The binder covers a mixed surface on a DUF1902 domain-containing protein from Cyanophyceae: a helical stretch bearing charged and hydrophobic side chains, the strands beside it, and nearby loops. The binder is a 122-residue nanobody. All structures and effects on binding described here come from computation, not experiment.

Target sequence: MERVVKNVSMVNPHRYKVEAFWDQDAEVWIAQSEDVAGLVTESPTLEELTLKLKQMIPELLVANHLITPNTRQSITFELTTRREEYISVA

Starting nanobody: QVQLVESGGALVQPGGSLRLSCAASGFTFGDYDMRWYRQAPGKEREWVATISEGGPQTAYEDSVKGRFTISRDDARNTVYLQMNSLKPEDTAVYYCAKAKFTYNYNIETDSWGQGTQVTVSS

A model of the two together, with the target as the first chain:
Amino acid sequence: MERVVKNVSMVNPHRYKVEAFWDQDAEVWIAQSEDVAGLVTESPTLEELTLKLKQMIPELLVANHLITPNTRQSITFELTTRREEYISVA
Amino acid sequence: QVQLVESGGALVQPGGSLRLSCAASGFTFGDYDMRWYRQAPGKEREWVATISEGGPQTAYEDSVKGRFTISRDDARNTVYLQMNSLKPEDTAVYYCAKAKFTYNYNIETDSWGQGTQVTVSS
């Protein structure tokens, strides 16, 4: 499983990757991650999404037993975004 | 106050199906992502499935993908877990949870219900 590769060391903090894409029909950014199990969410703006992720990621990492509560370590995540737009040229 | 009440757990044979329900109250249900967790005997509680606020985005733990389906009914303040092709390793107490956070930056406490027991045994 791809998750196993991401969890092999269990000893090293690494950059947790989060991908977000714009859903044109729903007008929200949808975030998901193969690095952070259980992470799927949406927000209308990237600013709100980022603040939500700062709280969700530690919660999920604790729930997934990848970090312990009350650790005094910093967690790094990388947010990449994709947005496709259609432009009509008359 | 936040209340989450799980139901629908039962003893079933391997290959069987169950539908769990979680009735929620004490918060604006539609504003929150909802999740299912489970705790097998002697193990820590583990994540099973998530459904986003608004309800089309879902995610599943690898061992249940393709067998379990999370859904929500915001009009009834209820989240569901449809469990098909059940296996003995699915035996656990199942808990629903609301996410602690909304994009409104509210800080909220953990809330857990009492759970519902699912036992998969011959």

Numbering runs sequentially along each chain and follows no antibody scheme. Each design mutates the incumbent, the best binder so far, and is compared with it.

## Design 1: T50V

Adding T50V to the binder should make binding much weaker. In CDR2, Thr50 hydrogen-bonds to the backbone of target Gly38 and rests against target Val40. Valine is similar in shape but has a methyl in place of the hydroxyl, and the variant cannot be placed reliably on the target. The likely cause is the loss of that hydrogen bond.

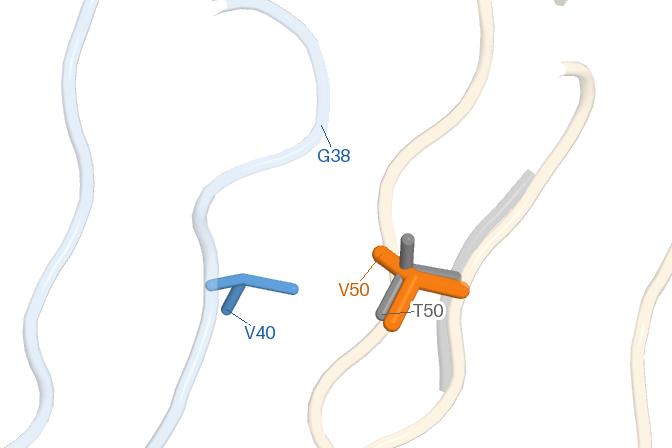
T50V beside target Gly38 and Val40, with the old side chain gray, the new one orange and target residues blue. Each close-up shows one of several predicted models, with close polar atoms joined by dashes; the text goes by what most predictions agree on, which may be fewer bonds.

## Design 2: R35Y and Q57D

Introducing R35Y and Q57D sharply lowers the binder's predicted affinity. Arg35 in CDR1 forms a salt bridge with target Glu59 and lies against target Leu60, while Gln57 in CDR2 touches target Ile30. The variant has no dependable binding mode. Tyrosine cannot supply the positive charge, and aspartate is a poor neighbour for isoleucine, so either mutation could be responsible.

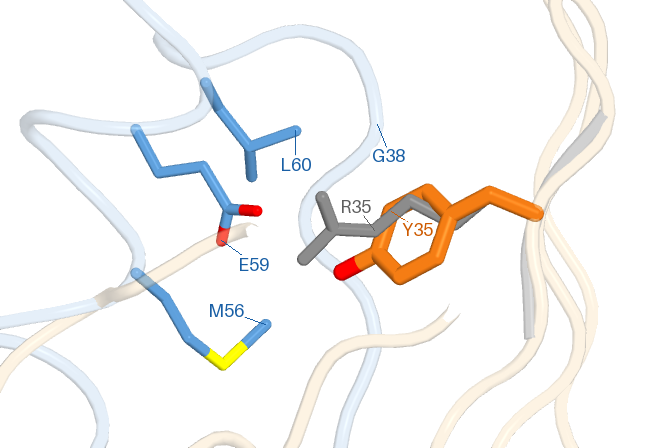
R35Y laid onto the incumbent's pose, with target Gly38, Met56, Glu59 and Leu60.

## Design 3: R35S and S52D

With R35S and S52D, the variant's modelled affinity decreases steeply. No convincing complex emerges. Serine is too short and uncharged to replace the Arg35 salt bridge. Ser52 in CDR2 only grazes target Thr41 and Glu42, and an aspartate there may be repelled by the glutamate.

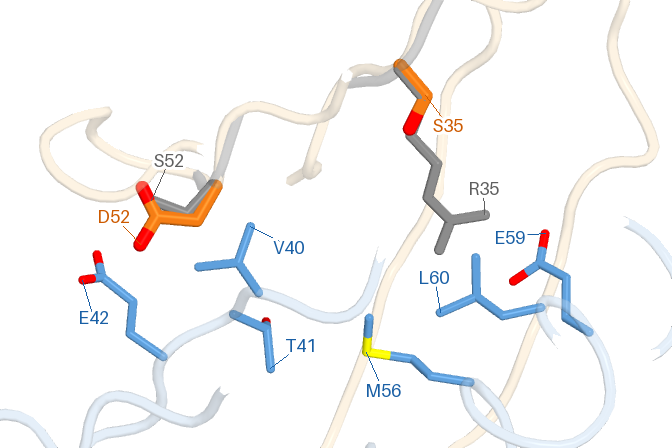
R35S and S52D laid onto the incumbent's pose, with target Val40, Thr41, Glu42, Met56, Glu59 and Leu60.

## Design 4: R35I and S52R

For binding to the target, R35I with S52R is predicted to be very harmful. An arginine at binder position 52 could in principle pair with target Glu42, but isoleucine gives up the salt bridge to target Glu59. The placement is again too uncertain to read new contacts, and the starting nanobody remains the incumbent.

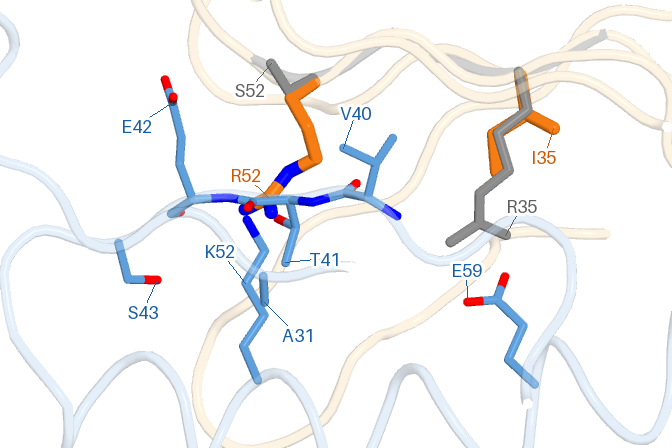
R35I and S52R laid onto the incumbent's pose, with target Ala31, Val40, Thr41, Glu42, Ser43, Lys52 and Glu59.

## Design 5: G54R and P56R

Computed scoring places G54R with P56R far above the incumbent. Neither Gly54 nor Pro56 in CDR2 makes a lasting contact. The new Arg56 lies against target Ala26 and Glu42 and forms a salt bridge with the latter, whereas Arg54 only brushes Glu42. Binder Glu53 also comes to rest against Glu42, despite their like charges.

Added positive charge plausibly suits this acidic spot. The contacts point toward Arg56, although the paired change does not separate the two. Both mutations are carried forward.

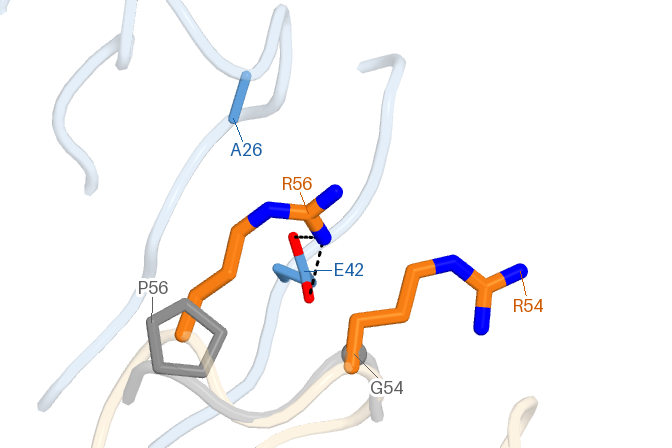
G54R and P56R with target Ala26 and Glu42.

## Design 6: R35K

Predicted binding under R35K is severely impaired. Lysine keeps the salt bridge to target Glu59 but loses the contact with target Leu60. In CDR3, Thr102 and Tyr103 lose their hydrogen bonds to target Gln55 and Glu48, and gains elsewhere do not compensate. Charge alone therefore seems insufficient: arginine's reach and flat guanidinium group probably help seat the binder on the helix.

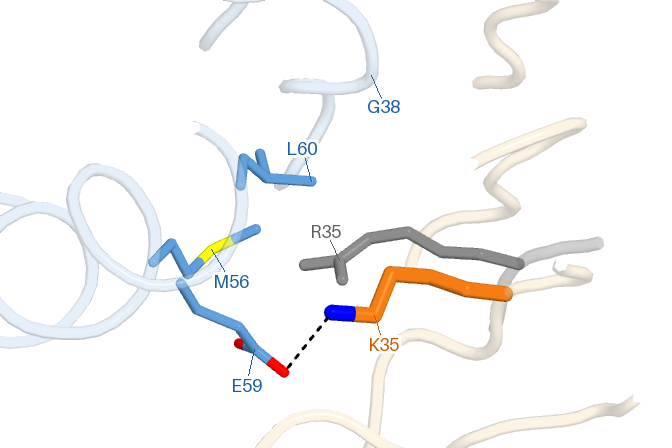
R35K with target Gly38, Met56, Glu59 and Leu60.

## Design 7: F101L

Adding F101L to the binder should make binding weaker. Phe101 in CDR3 lies across target Leu51 and Lys52, while leucine reaches only Lys52. The hydrogen bond from binder Tyr103 to target Glu48 also disappears. The aromatic ring apparently covers this part of the helix better than a smaller hydrophobic group.

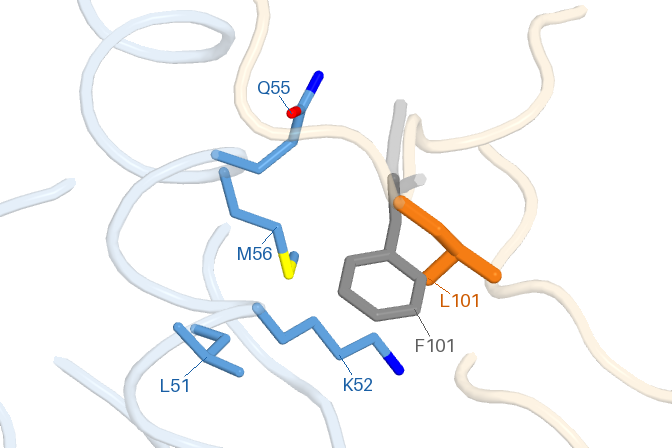
F101L with target Leu51, Lys52, Gln55 and Met56.

## Design 8: D33M and R54N

Introducing D33M and R54N greatly lowers the computed affinity. Asp33 in CDR1 hydrogen-bonds to target Thr41, while methionine leans on target Met56 instead. Binder Asn54 hydrogen-bonds to target Glu42, which Arg54 hardly reaches, and so does binder Ser52. However, binder Arg56 loses its salt bridge to that glutamate, and binder Thr102 loses its backbone bond to target Gln55. The new contacts may displace more valuable ones, though neither mutation can be blamed alone.

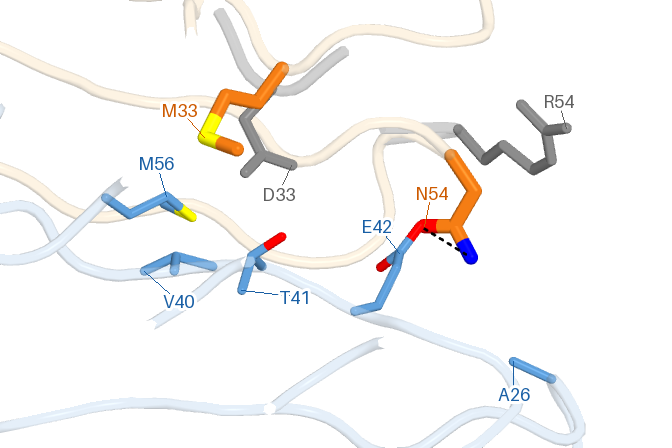
D33M and R54N with target Ala26, Val40, Thr41, Glu42 and Met56.

## Design 9: A59Y and K100N

With A59Y and K100N, the variant's predicted affinity decreases sharply. Tyr59 in CDR2 touches target Val40, as the alanine does. Asn100 in CDR3 retains the lysine's packing and backbone hydrogen bond with target Glu59 and adds a side-chain bond, while binder Tyr103 loses its bond to target Glu48. These contacts do not explain so large a drop. Lost positive charge near the glutamate and crowding by tyrosine are both possibilities.

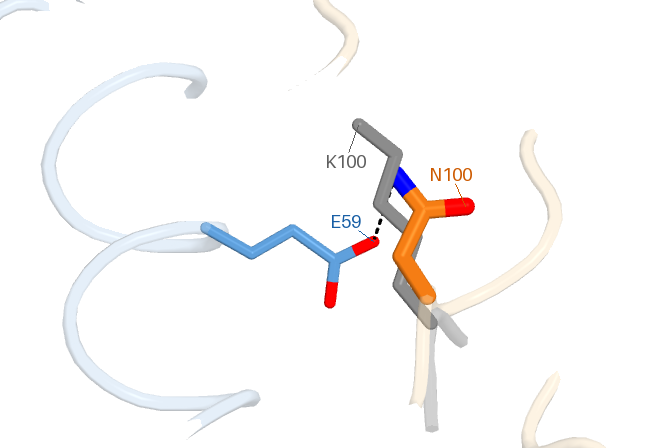
K100N with target Glu59.

## Design 10: R54H and Y103V

For binding, R54H with Y103V is expected to be harmful. His54, like the arginine it replaces, only skims target Glu42. Binder Tyr103 hydrogen-bonds to target Glu48 and rests on target Leu51, and valine scarcely reaches either. Neighbouring Thr102 also loses its backbone bond to target Gln55. Shortening the CDR3 side chain is the likelier cause, but it is not tested alone.

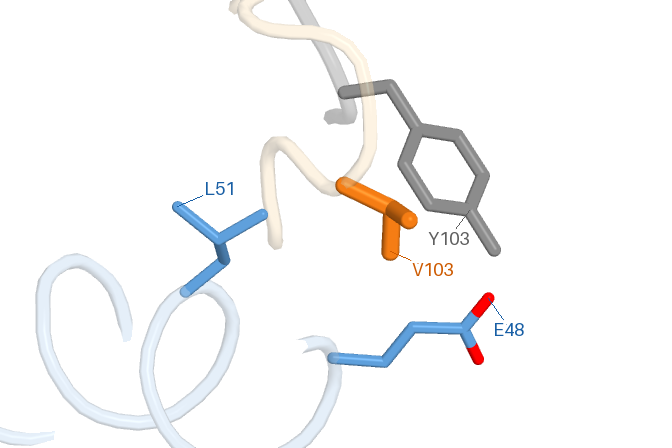
Y103V with target Glu48 and Leu51.

## Design 11: D33F and E53N

Computed scoring puts D33F with E53N far below the incumbent. The mutations remove the side chains that hydrogen-bond to target Thr41 and form a salt bridge with target Lys52, respectively, and no trustworthy bound arrangement results. Phenylalanine may be too bulky for binder position 33, but its effect cannot be separated from the loss of Glu53.

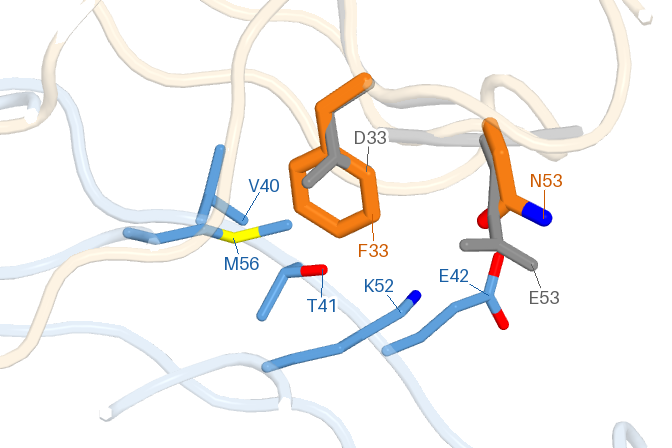
D33F and E53N laid onto the incumbent's pose, with target Val40, Thr41, Glu42, Lys52 and Met56.

## Design 12: D33N

Modelled binding under D33N is essentially preserved. Asparagine trades the aspartate's contacts with target Thr41 for a hydrogen bond to the backbone of target Val40 and contact with target Met56. Binder Glu53 takes over the bonding to Thr41, while CDR3 loses some contact with target Glu48 and Glu59. A negative charge at binder position 33 thus appears dispensable. With no clear gain, the incumbent keeps Asp33.

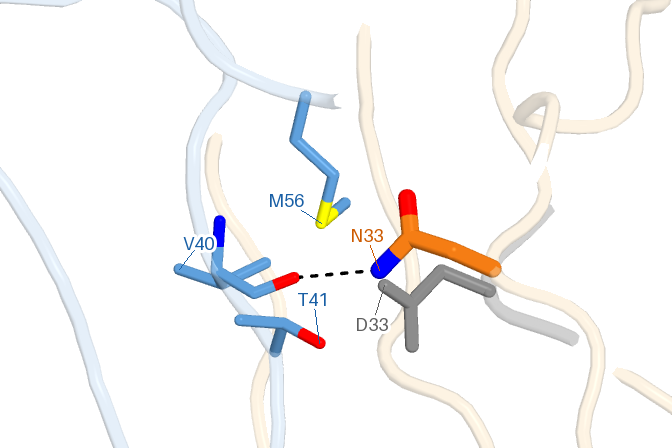
D33N with target Val40, Thr41 and Met56.

## Design 13: S52D and E53R

Adding S52D and E53R should weaken binding. Binder Glu53 sits between opposite target charges, attracted to Lys52 and uncomfortably close to Glu42. Arginine reverses this, pairing with Glu42 while approaching Lys52, and binder Arg56 loses its hold on target Ala26 and Glu42. Binder Asp52 stays as marginal in contact as the serine. The charge swap seems to relocate the repulsion and compete with an existing salt bridge, though the aspartate may also contribute.

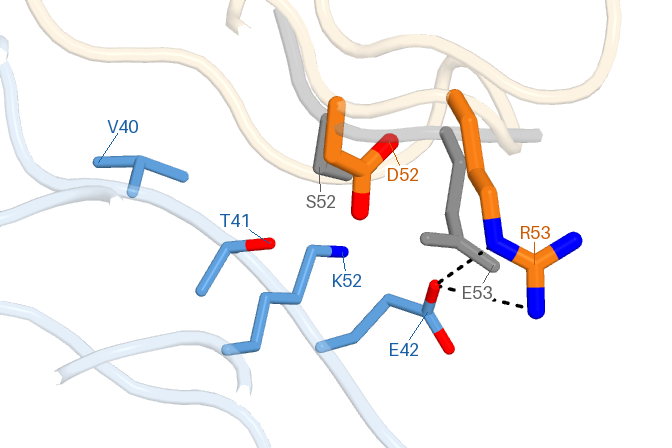
S52D and E53R with target Val40, Thr41, Glu42 and Lys52.

## Design 14: R35T and E53T

Introducing R35T and E53T lowers the predicted affinity by a wide margin. Binder Thr35 has no stable contact where arginine engages target Glu59 and Leu60. Binder Thr53 hydrogen-bonds to target Glu42 but gives up the salt bridge to target Lys52. The nanobody shifts and loses some CDR3 contacts. Relieving the repulsion at Glu42 apparently cannot make up for the lost ion pairs.

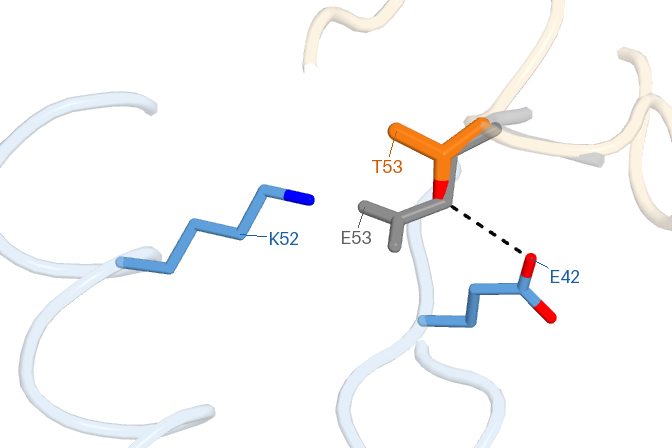
E53T with target Glu42 and Lys52.

## Design 15: R54G and Q57Y

With R54G and Q57Y, the variant's computed affinity increases. Binder Gln57 touches target Ile30 and Val40, whereas tyrosine lies against target Phe21 and Ile30 and hydrogen-bonds to target Asp23. A ring tipped with a hydroxyl seems well matched to this hydrophobic strand surface and its polar edge.

Restoring Gly54 removes only a glancing contact, suggesting that arginine is not essential there. Binder Ser52 gains a hydrogen bond to target Glu42, while binder Arg56 loses its packing against that residue. This design becomes the incumbent.

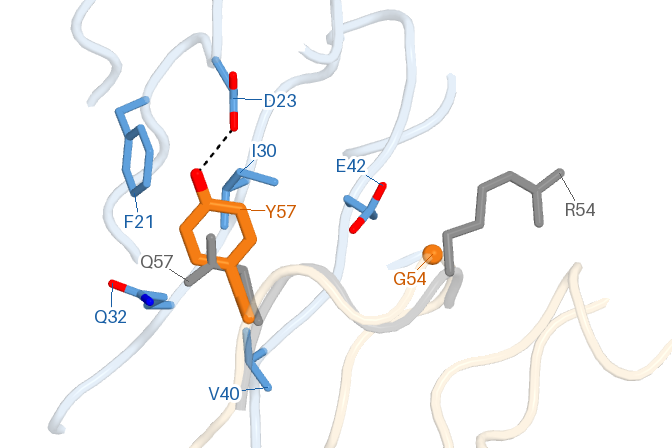
R54G and Q57Y with target Phe21, Asp23, Ile30, Gln32, Val40 and Glu42.

## Design 16: S52R

For binding to the target, S52R is predicted to be very harmful. Arginine replaces the serine's hydrogen bond to target Glu42 with a salt bridge and presses against target Val40 and Thr41, but it also approaches the positive target Lys52. The binder shifts, separating its Asp33 from target Thr41 and its framework Glu44 from target His65. The charge, perhaps combined with the length, probably costs more than the new salt bridge returns.

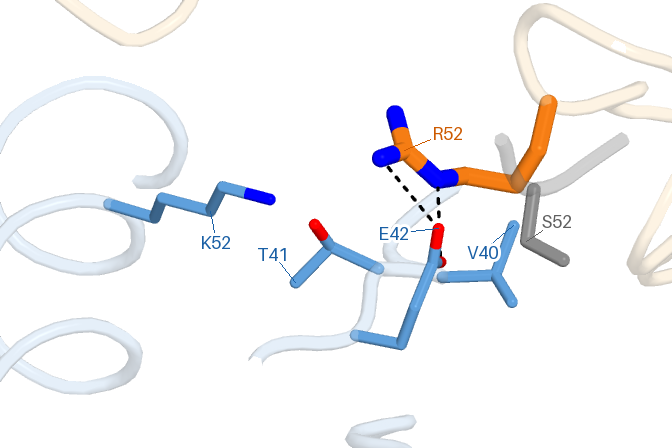
S52R with target Val40, Thr41, Glu42 and Lys52.

## Design 17: D33P

Computed scoring places D33P above the incumbent. Proline gives up the hydrogen bond to target Thr41 but nestles against both that residue and target Met56. Binder Glu53 gains hydrogen bonds to Thr41 and the backbone of target Glu42. The same Glu53 bonds accompany the neutral D33N, so the benefit may come from the fit or rigidity of proline's compact ring. D33P is carried forward.

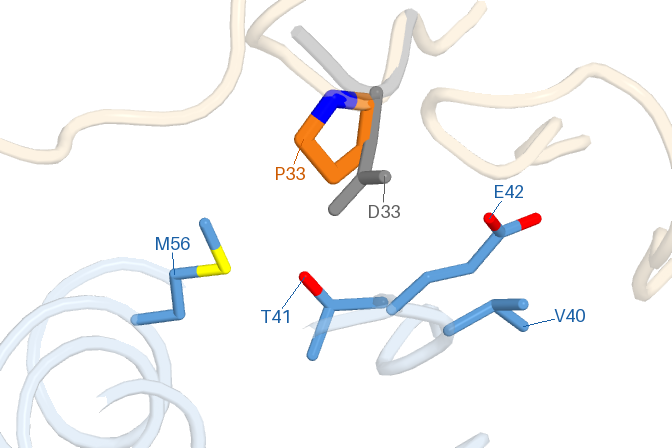
D33P with target Val40, Thr41, Glu42 and Met56.

## Design 18: S52Q

Predicted binding under S52Q is roughly preserved. Glutamine keeps the hydrogen bond to target Glu42 and adds contact with target Ile30, Val40 and Thr41. In exchange, binder Gly54 loses its backbone bond to Glu42, and binder Arg56 leaves target Ala26. Gains and losses appear to cancel, so a longer neutral side chain is tolerated here, but Ser52 stays.

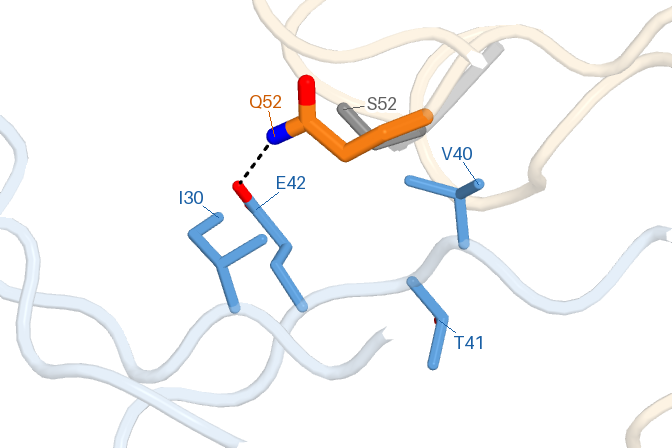
S52Q with target Ile30, Val40, Thr41 and Glu42.

## The resulting binder

Design 17 is the best overall. It differs from the start by D33P, P56R and Q57Y, is predicted to bind far better, and has a confidently modelled interface.

Final nanobody: QVQLVESGGALVQPGGSLRLSCAASGFTFGDYPMRWYRQAPGKEREWVATISEGGRYTAYEDSVKGRFTISRDDARNTVYLQMNSLKPEDTAVYYCAKAKFTYNYNIETDSWGQGTQVTVSS

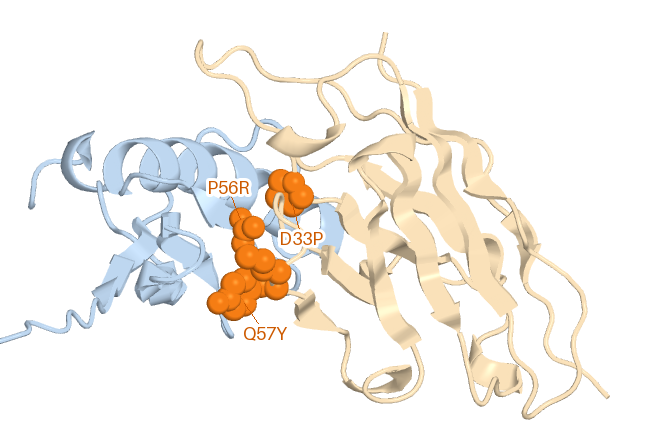
The whole final complex, with the target pale blue, the binder pale orange and the side chains changed by D33P, P56R and Q57Y as orange spheres.

## What the target wants from a binder

On the helical side, the predictions favor binder Arg35 against target Glu59 and Leu60, with aromatic residues at binder positions 101 and 103 covering target Leu51. At the loop, they favor binder Thr50, whose hydroxyl reaches the backbone of target Gly38. Framework Tyr37, Glu44, Arg45 and Trp47 also make contact, but no design varies them.

Toward the strands, they favor a compact proline at binder position 33, and designs with Arg56 paired to target Glu42 and Tyr57 spanning target Phe21, Asp23 and Ile30. Binder position 52 suits a neutral hydrogen-bonding residue, serine or glutamine. Binder Glu53 is worth keeping opposite target Lys52, although it is only ever changed alongside another residue.

The predictions argue against replacing Arg35, even with lysine, removing the Thr50 hydroxyl, shrinking the CDR3 aromatics or putting a charge at binder position 52. Designs with bulky residues at binder position 33, or with A59Y and K100N together, also fare poorly. Around target Glu42 and Lys52, any new salt bridge needs weighing against the repulsion it introduces and the contacts it displaces.